# Mutating a minibinder against a DinB-like protein

A tryptophan on one of its helices was the most distinctive residue of the site on the target, a DinB-like domain-containing protein from Hymenobacteraceae. The binder was a three-helix miniprotein of 67 residues. All structures and binding changes described here were computed, not measured in the laboratory.

Target: METKTFLTQLQDRVQQIKDTAHYAFSPLDVAVLNFKLQPTSWSVLECLEHLNRYSRFYLPALEKAIAQTPVSSATQPVKYSWLGKKSLDLVNPESPKKHKTLARMNPQNSQLTTAVLDEFLQHQDTLLHLLGKAESVDLNKKAVPVEFFQLLKLRLGEALEFVVLHEQRHLQQALRVKERASQPISLVV

Starting binder: QRHRADLQARIKRVVRRFERSDDGDEARRAMRELLRLLRELAEEDGDDGSERLEDAIEFARFLLHHR

Computed backbone of the complex, before any changes:
């Protein structure tokens, strides 16, 4: 896939993620946003806080990597490393496979507020800005550290896609939780 | 401590080999060696093992085991 088409598709997904989260969650009471189907499952706010923890690391890392990557003068297809392919499979929103959550990224917390949603929405604006800046650089450069093993690098394009797909996965999860919370006569006891 | 520094140097060399690999078989071989070194480093740390080191070990296992 060509760089411009790749980035345009990610920008469209991020805009959709932002709009969906804003319209679905902003009008809801904090009690609904903190509803949990089971004590071990995540609420809407816990899904968003999980994503915020990734963004707190990856958005600054992406900004630094973009700033340090030489300007590309040629259109090149986006390429995927073995590490990149496996990392994207891990977060693929179409995969039913569940994977263990990193302890630092585990949002289990009884005291989340609507500030979590505000932060999430701000992160989408930052991500859209970074996607715009990425149009001028080589997306195939291995430049973005993996959070828990920073000697390993993702390609810039892989990391951008990872962040967006990961957000899509947990936004879908949060929307399912909202539907369950919005049906007070549900069979879930 | 000298053994820990040796392990860290070997880890860096294996990571560089992994990063240069374009071949899935070479990437997998490098990751297997990396997993062994990370486990050895975790044994050196004992009770002081970091969450990030444990996460790195689990990720390496995922990459090698996932089809």
């Amino acid at each position: 896939m060509e760089t411009k088409t790749f980035l345009t598709q990610l920008q469209d997904r991020v805009q959709q993620i932002k709009d969906t989260a804003h319209y679905a969650f902003s009008p809801l009471d904090v009690a609904v946003l903190n509803f949990k189907l089971q004590p071990t499952s995540w609420s809407v706010l816990e899904c968003l806080e999980h994503l915020n923890r990734y963004s707190r690391f990856y958005l600054p890392a992406l900004e630094k990597a973009i700033a340090q990557t030489p300007v590309s003068s040629a259109t090149q297809p986006v390429k995927y490393s073995w590490l990149g392919k496996k990392s994207l499979d891990l977060v693929n929103p179409e995969s039913p496979k569940k994977h263990k959550t990193l302890a630092r990224m585990n949002p289990q917390n009884s005291q989340l507020t609507t500030a979590v949603l505000d932060e999430f929405l701000q992160h989408q604006d930052t991500l859209l800005h970074l996607l715009g800046k990425a149009e001028s650089v080589d997306l195939n450069k291995k430049a973005v550290p993996v959070e828990f093993f920073q000697l390993l690098k993702l390609r810039l394009g892989e990391a951008l896609e990872f962040v967006v797909l990961h957000e899509q996965r947990h936004l879908q999860q949060a929307l399912r939780v909202k539907e369950r919370a919005s049906q007070p006569i549900s069979l879930v006891v | 401590q000298r053994h820990r520094a040796d392990l860290q140097a070997r880890i860096k060399r294996v990571v560089r080999r992994f990063e240069r690999s374009d071949d899935g078989d070479e990437a997998r071989r490098a990751m297997r060696e990396l997993l062994r070194l990370l486990r050895e480093l975790a044994e050196e740390d004992g009770d002081d093992g970091s969450e990030r080191l444990e996460d790195a070990i689990e990720f390496a296992r995922f990459l090698l085991h996932h089809r």

Each step was compared with the incumbent, the best design so far. Below, residues numbered up to 67 belong to the binder and those above 80 to the target.

## Step 1: D55E/L63R

In helix 3, D55 touched L102 and F148 and formed a salt bridge with R104, while L63 packed against W82, L83 and K86. Predicted affinity was far lower, and both mutations were dropped. E55 kept the bridge but left F148. R63 hydrogen-bonded to S87 but left W82 and L83, plausibly a poor exchange, although neither mutation was isolated here.

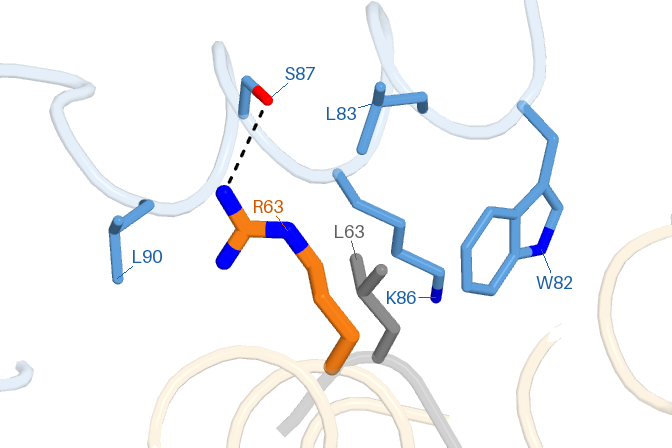
L63R near target W82, L83, K86 and S87, with the old side chain gray, the new one orange and target residues blue. In every panel, a dashed line is a polar contact in that particular model; only those that persist from model to model count as bonds in the text.

## Step 2: K12R

K12, in helix 1, only grazed L151. The mutation was predicted to be neutral and was not kept. Arginine preserved both the charge and the marginal contact.

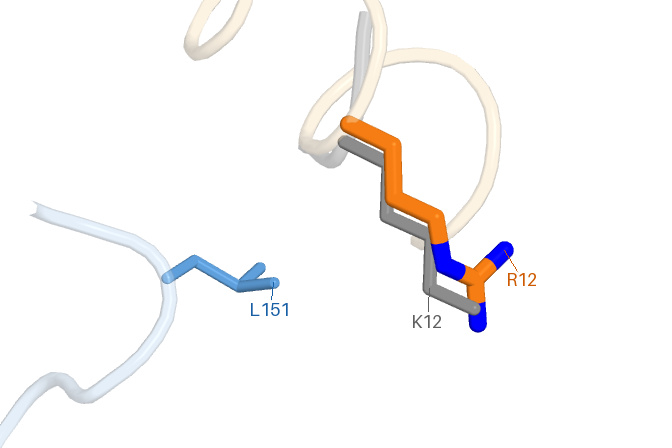
K12R beside target L151.

## Step 3: D55I/A56M

D55 bridged to R104, and its neighbor A56 rested on F149. The variant ranked about level with the incumbent, which stayed. I55 still touched L102 and F148, and M56 touched F149. Either the lost bridge mattered little or added nonpolar bulk compensated.

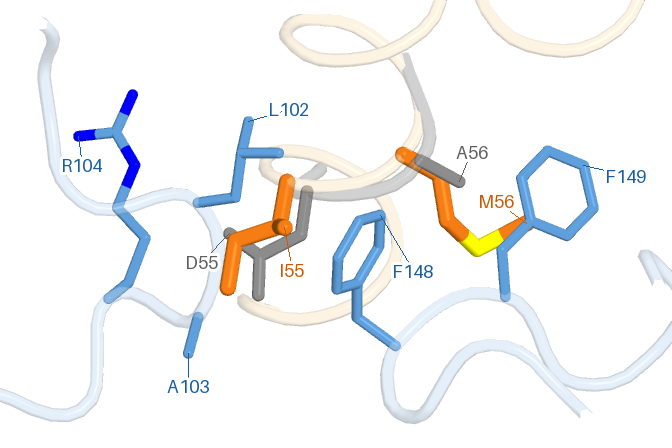
D55I/A56M with target L102, R104, F148 and F149.

## Step 4: R52M

R52, in helix 3, paired with E147 and lay against F148 and the like-charged R104. Methionine was predicted to be harmless but was not adopted. It kept the packing while removing both an attraction and a repulsion, which may have cancelled.

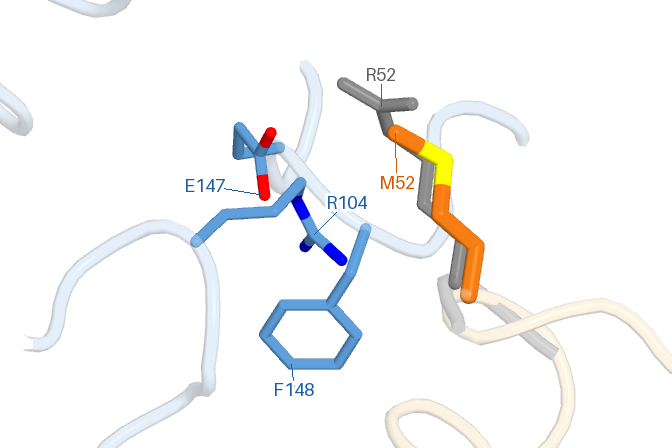
R52M among target R104, E147 and F148.

## Step 5: F18L/R52S

F18, in helix 1, packed against W82, L83 and L152, while R52 reached R104, E147 and F148. The pair was predicted to impair binding and was discarded. L18 retained only L152, and S52 only a hydrogen bond to R104. Shorter side chains probably covered less nonpolar surface, but either could have been responsible.

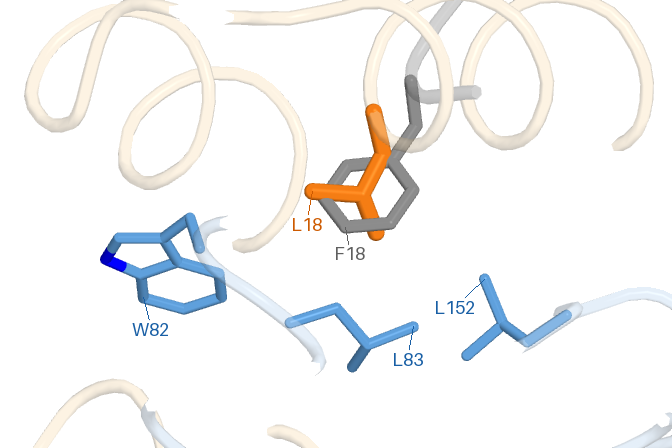
F18L with target W82, L83 and L152.

## Step 6: L63N

L63 lay against W82, L83 and K86. Asparagine ranked lower, so leucine remained. N63 touched only K86. Like arginine earlier, it had left W82 and L83, suggesting that this patch needed a hydrophobic partner.

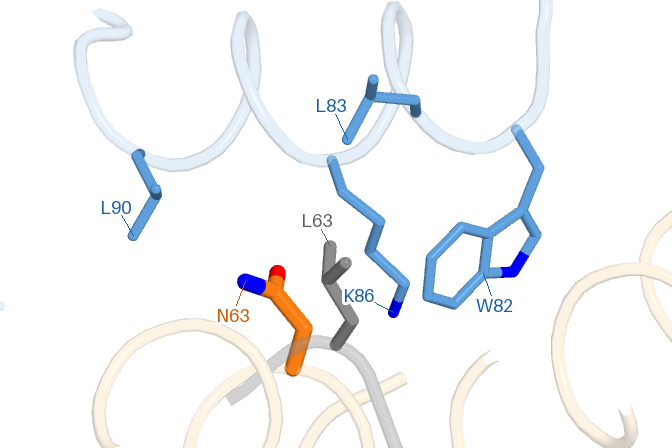
L63N near target W82, L83 and K86.

## Step 7: E19Y

E19, in helix 1, made a salt bridge and a backbone hydrogen bond with K142, and bonded to the K153 backbone. Predicted affinity was essentially unchanged, and the incumbent stood. Y19 lost the bridge but kept the hydrogen bonds, added one to the L151 backbone and packed on K153. A negative charge appeared dispensable here.

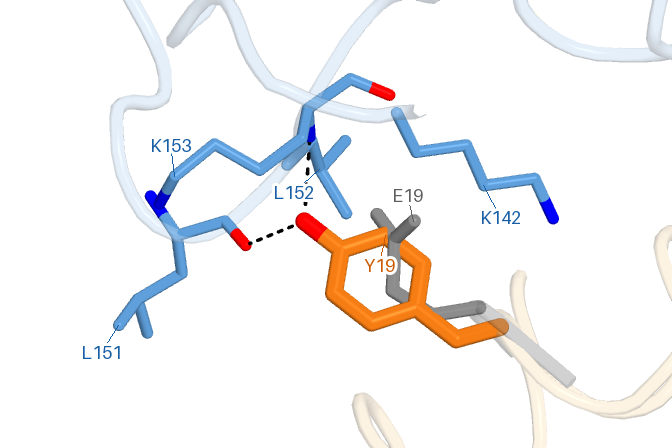
E19Y beside target K142, L151 and K153.

## Step 8: H66V

H66, in the binder's tail, made a backbone hydrogen bond to K86. Valine was predicted to be beneficial, and this design became the incumbent. V66 had no persistent target contact. F59 gained V146, but V15 left F149 and R52 left F148, so the contacts did not explain the gain.

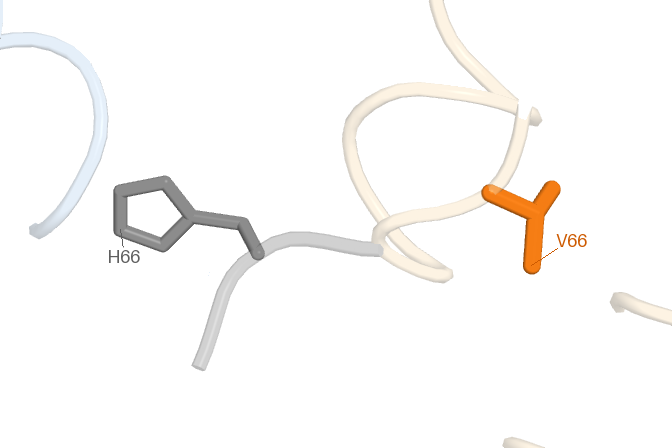
H66V, with the old binder overlaid on the new pose and no target residue near enough to draw.

## Step 9: G24D/D55E

G24, in helix 2, scarcely reached W82, while D55 contacted L102, F148 and R104 and sat near the like-charged E147. Predicted affinity was higher, and both mutations were carried forward. D24 packed on W82 and formed a salt bridge with K85. E55 kept its bridge and packed on R104 in place of F148. The new charge pair offered a plausible explanation, though neither mutation was tested alone.

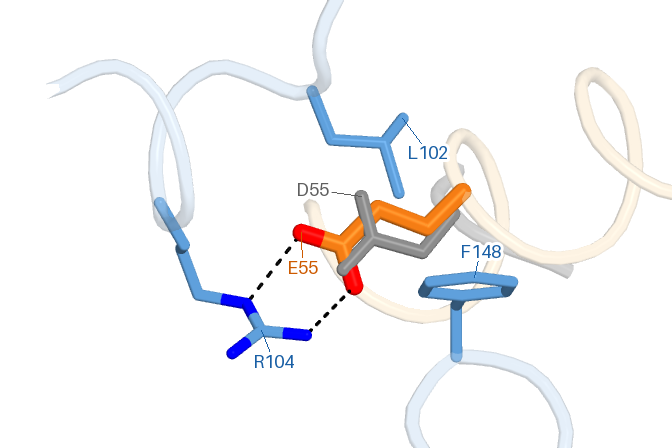
D55E with target L102, R104 and F148.

## Step 10: A27R

A27, in helix 2, sat against W82. The mutation was predicted to be deleterious and was rejected. R27 still touched W82, but the D24–K85 bridge and the hydrogen bonds of E19 to K142 and K153 disappeared. A long cationic side chain may have crowded this lysine-rich region.

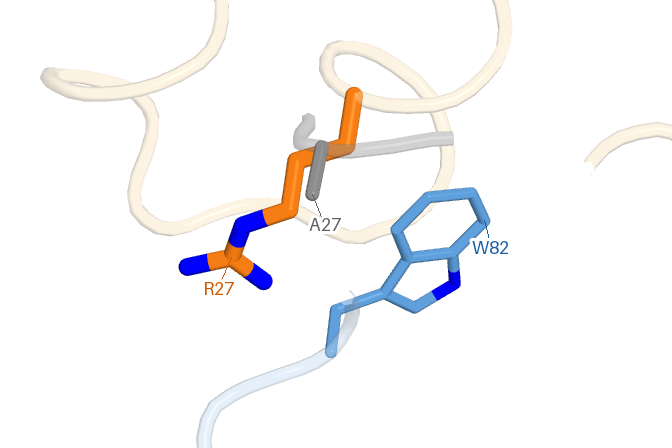
A27R against target W82.

## Step 11: D24E/F59M

D24 engaged W82 and K85, while F59, in helix 3, packed among L83, V146, F148, F149 and L152. The variant ranked lower and was set aside. E24 preserved the bridge, whereas M59 touched only L102 and F148, and L63 left W82 and L83. Loss of the ring from this hydrophobic cluster seemed the likelier cause.

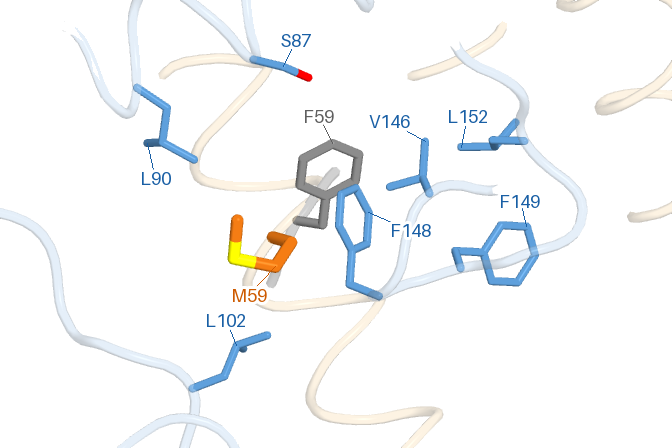
F59M near target L102, V146, F148, F149 and L152.

## Step 12: S21D/L34P

S21, in the loop after helix 1, brushed K142, and L34, in helix 2, packed on F149. The pair was predicted to be very harmful and was not retained. Neither new residue held a target contact, the binder shifted, and F18 and D24 left W82. Proline, lacking a backbone amide hydrogen, may have distorted the helix.

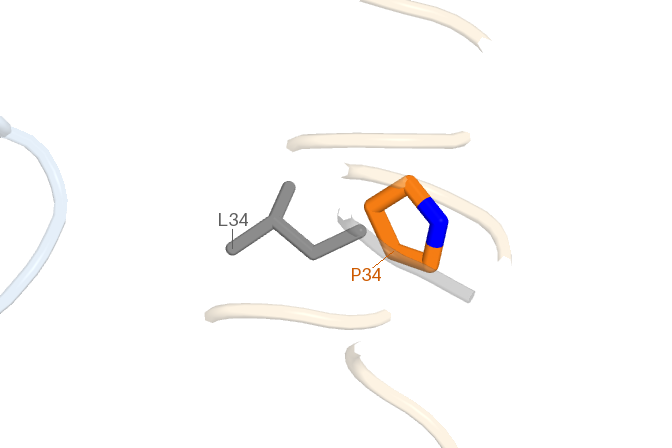
L34P, with the old binder overlaid on the new pose and no target residue near enough to draw.

## Step 13: D24I

D24 lay on W82 and paired with K85. With isoleucine, predicted affinity was far lower, so aspartate stayed. I24 made no lasting target contact, and L64 also left W82. This single mutation suggested that an acid suited the position much better than a branched hydrophobic residue did.

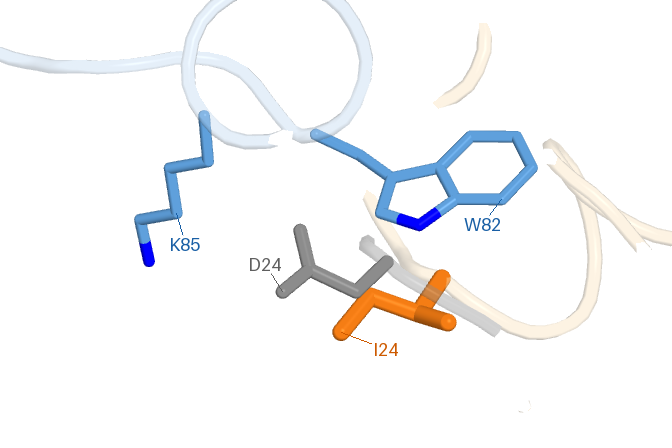
D24I near target W82 and K85.

## Step 14: M31P/L64R

M31, in helix 2, and L64, in helix 3, both packed on W82. The design ranked far below the incumbent and was abandoned. P31 still touched W82, but R64 lost contact and D24 left both W82 and K85. A disturbed helix, a charge replacing a leucine, or both could have loosened the packing around the tryptophan.

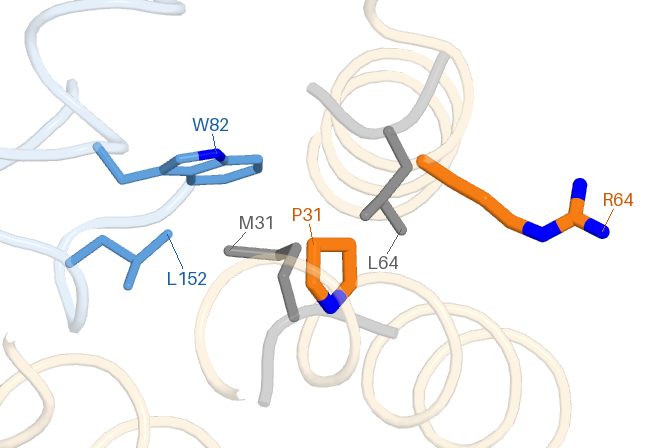
M31P/L64R with target W82 and L152.

## Step 15: F18I/F59S

F18 contacted W82, L83 and L152, while F59 spanned L83, V146, F148, F149 and L152. The mutations were predicted to impair binding and were dropped. I18 lost L83. S59 touched F148 and F149 and bonded to the F148 backbone, but lost the aliphatic partners. The binder moved and the D24–K85 bridge broke, possibly because smaller residues underfilled the interface.

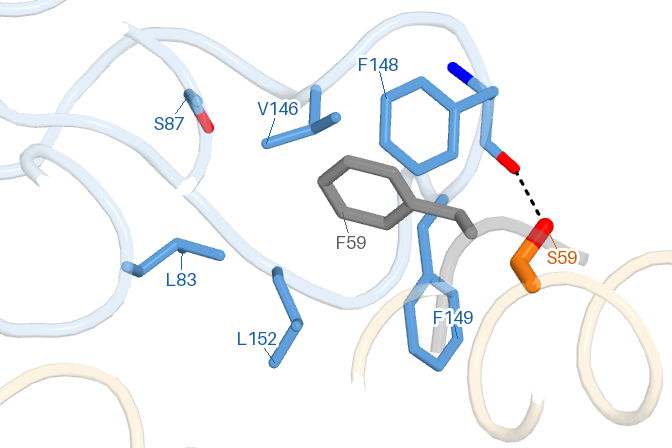
F59S near target L83, V146, F148, F149 and L152.

## Step 16: V15A/E19N

In helix 1, V15 packed on L151, and E19 hydrogen-bonded with K142 and the K153 backbone. The pair was predicted to improve binding and became the incumbent. A15 kept L151, while N19 added a bond to the L151 backbone and packing on K153. Nearby, K12 settled on L151, S21 made a backbone hydrogen bond to K142, and D22 paired with R155. Tyrosine had made the same contacts as N19 with no predicted gain, so a closer fit of the smaller pair was perhaps responsible.

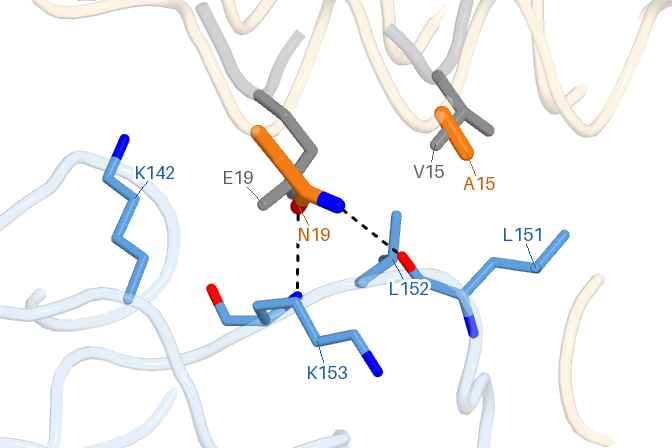
V15A/E19N with target K142, L151 and K153.

## What the predictions favored

The best design carried V15A/E19N/G24D/D55E/H66V. It ranked far higher than the start, and its interface was predicted with confidence.

Final binder: QRHRADLQARIKRVARRFNRSDDDDEARRAMRELLRLLRELAEEDGDDGSERLEEAIEFARFLLHVR

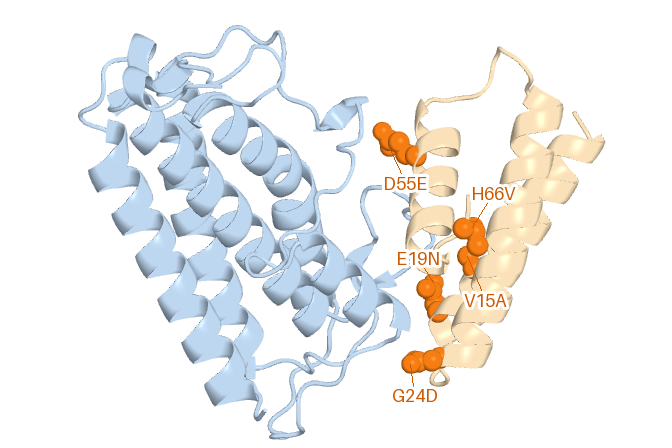
The final complex, with the target pale blue, the binder pale orange and side chains that differ from the start as orange spheres.

The predictions favored a hydrophobic center, with F18, A27, M31, L63 and L64 around target W82, F59 reaching L83, V146, F148 and L152, and L34, L38 and A56 on F149. Every variant that replaced F18 or F59 ranked lower, though each carried a second mutation.

At the rim, they favored an acid at 24 facing K85, alanine at 15 together with asparagine at 19 beside L151 and K153, and valine at 66 for unclear reasons. E55 paired with R104, but positions 52 and 55 tolerated nonpolar residues in some variants. The changes to avoid were polar residues at 63, arginine at 27, isoleucine at 24 and, probably, proline within helix 2.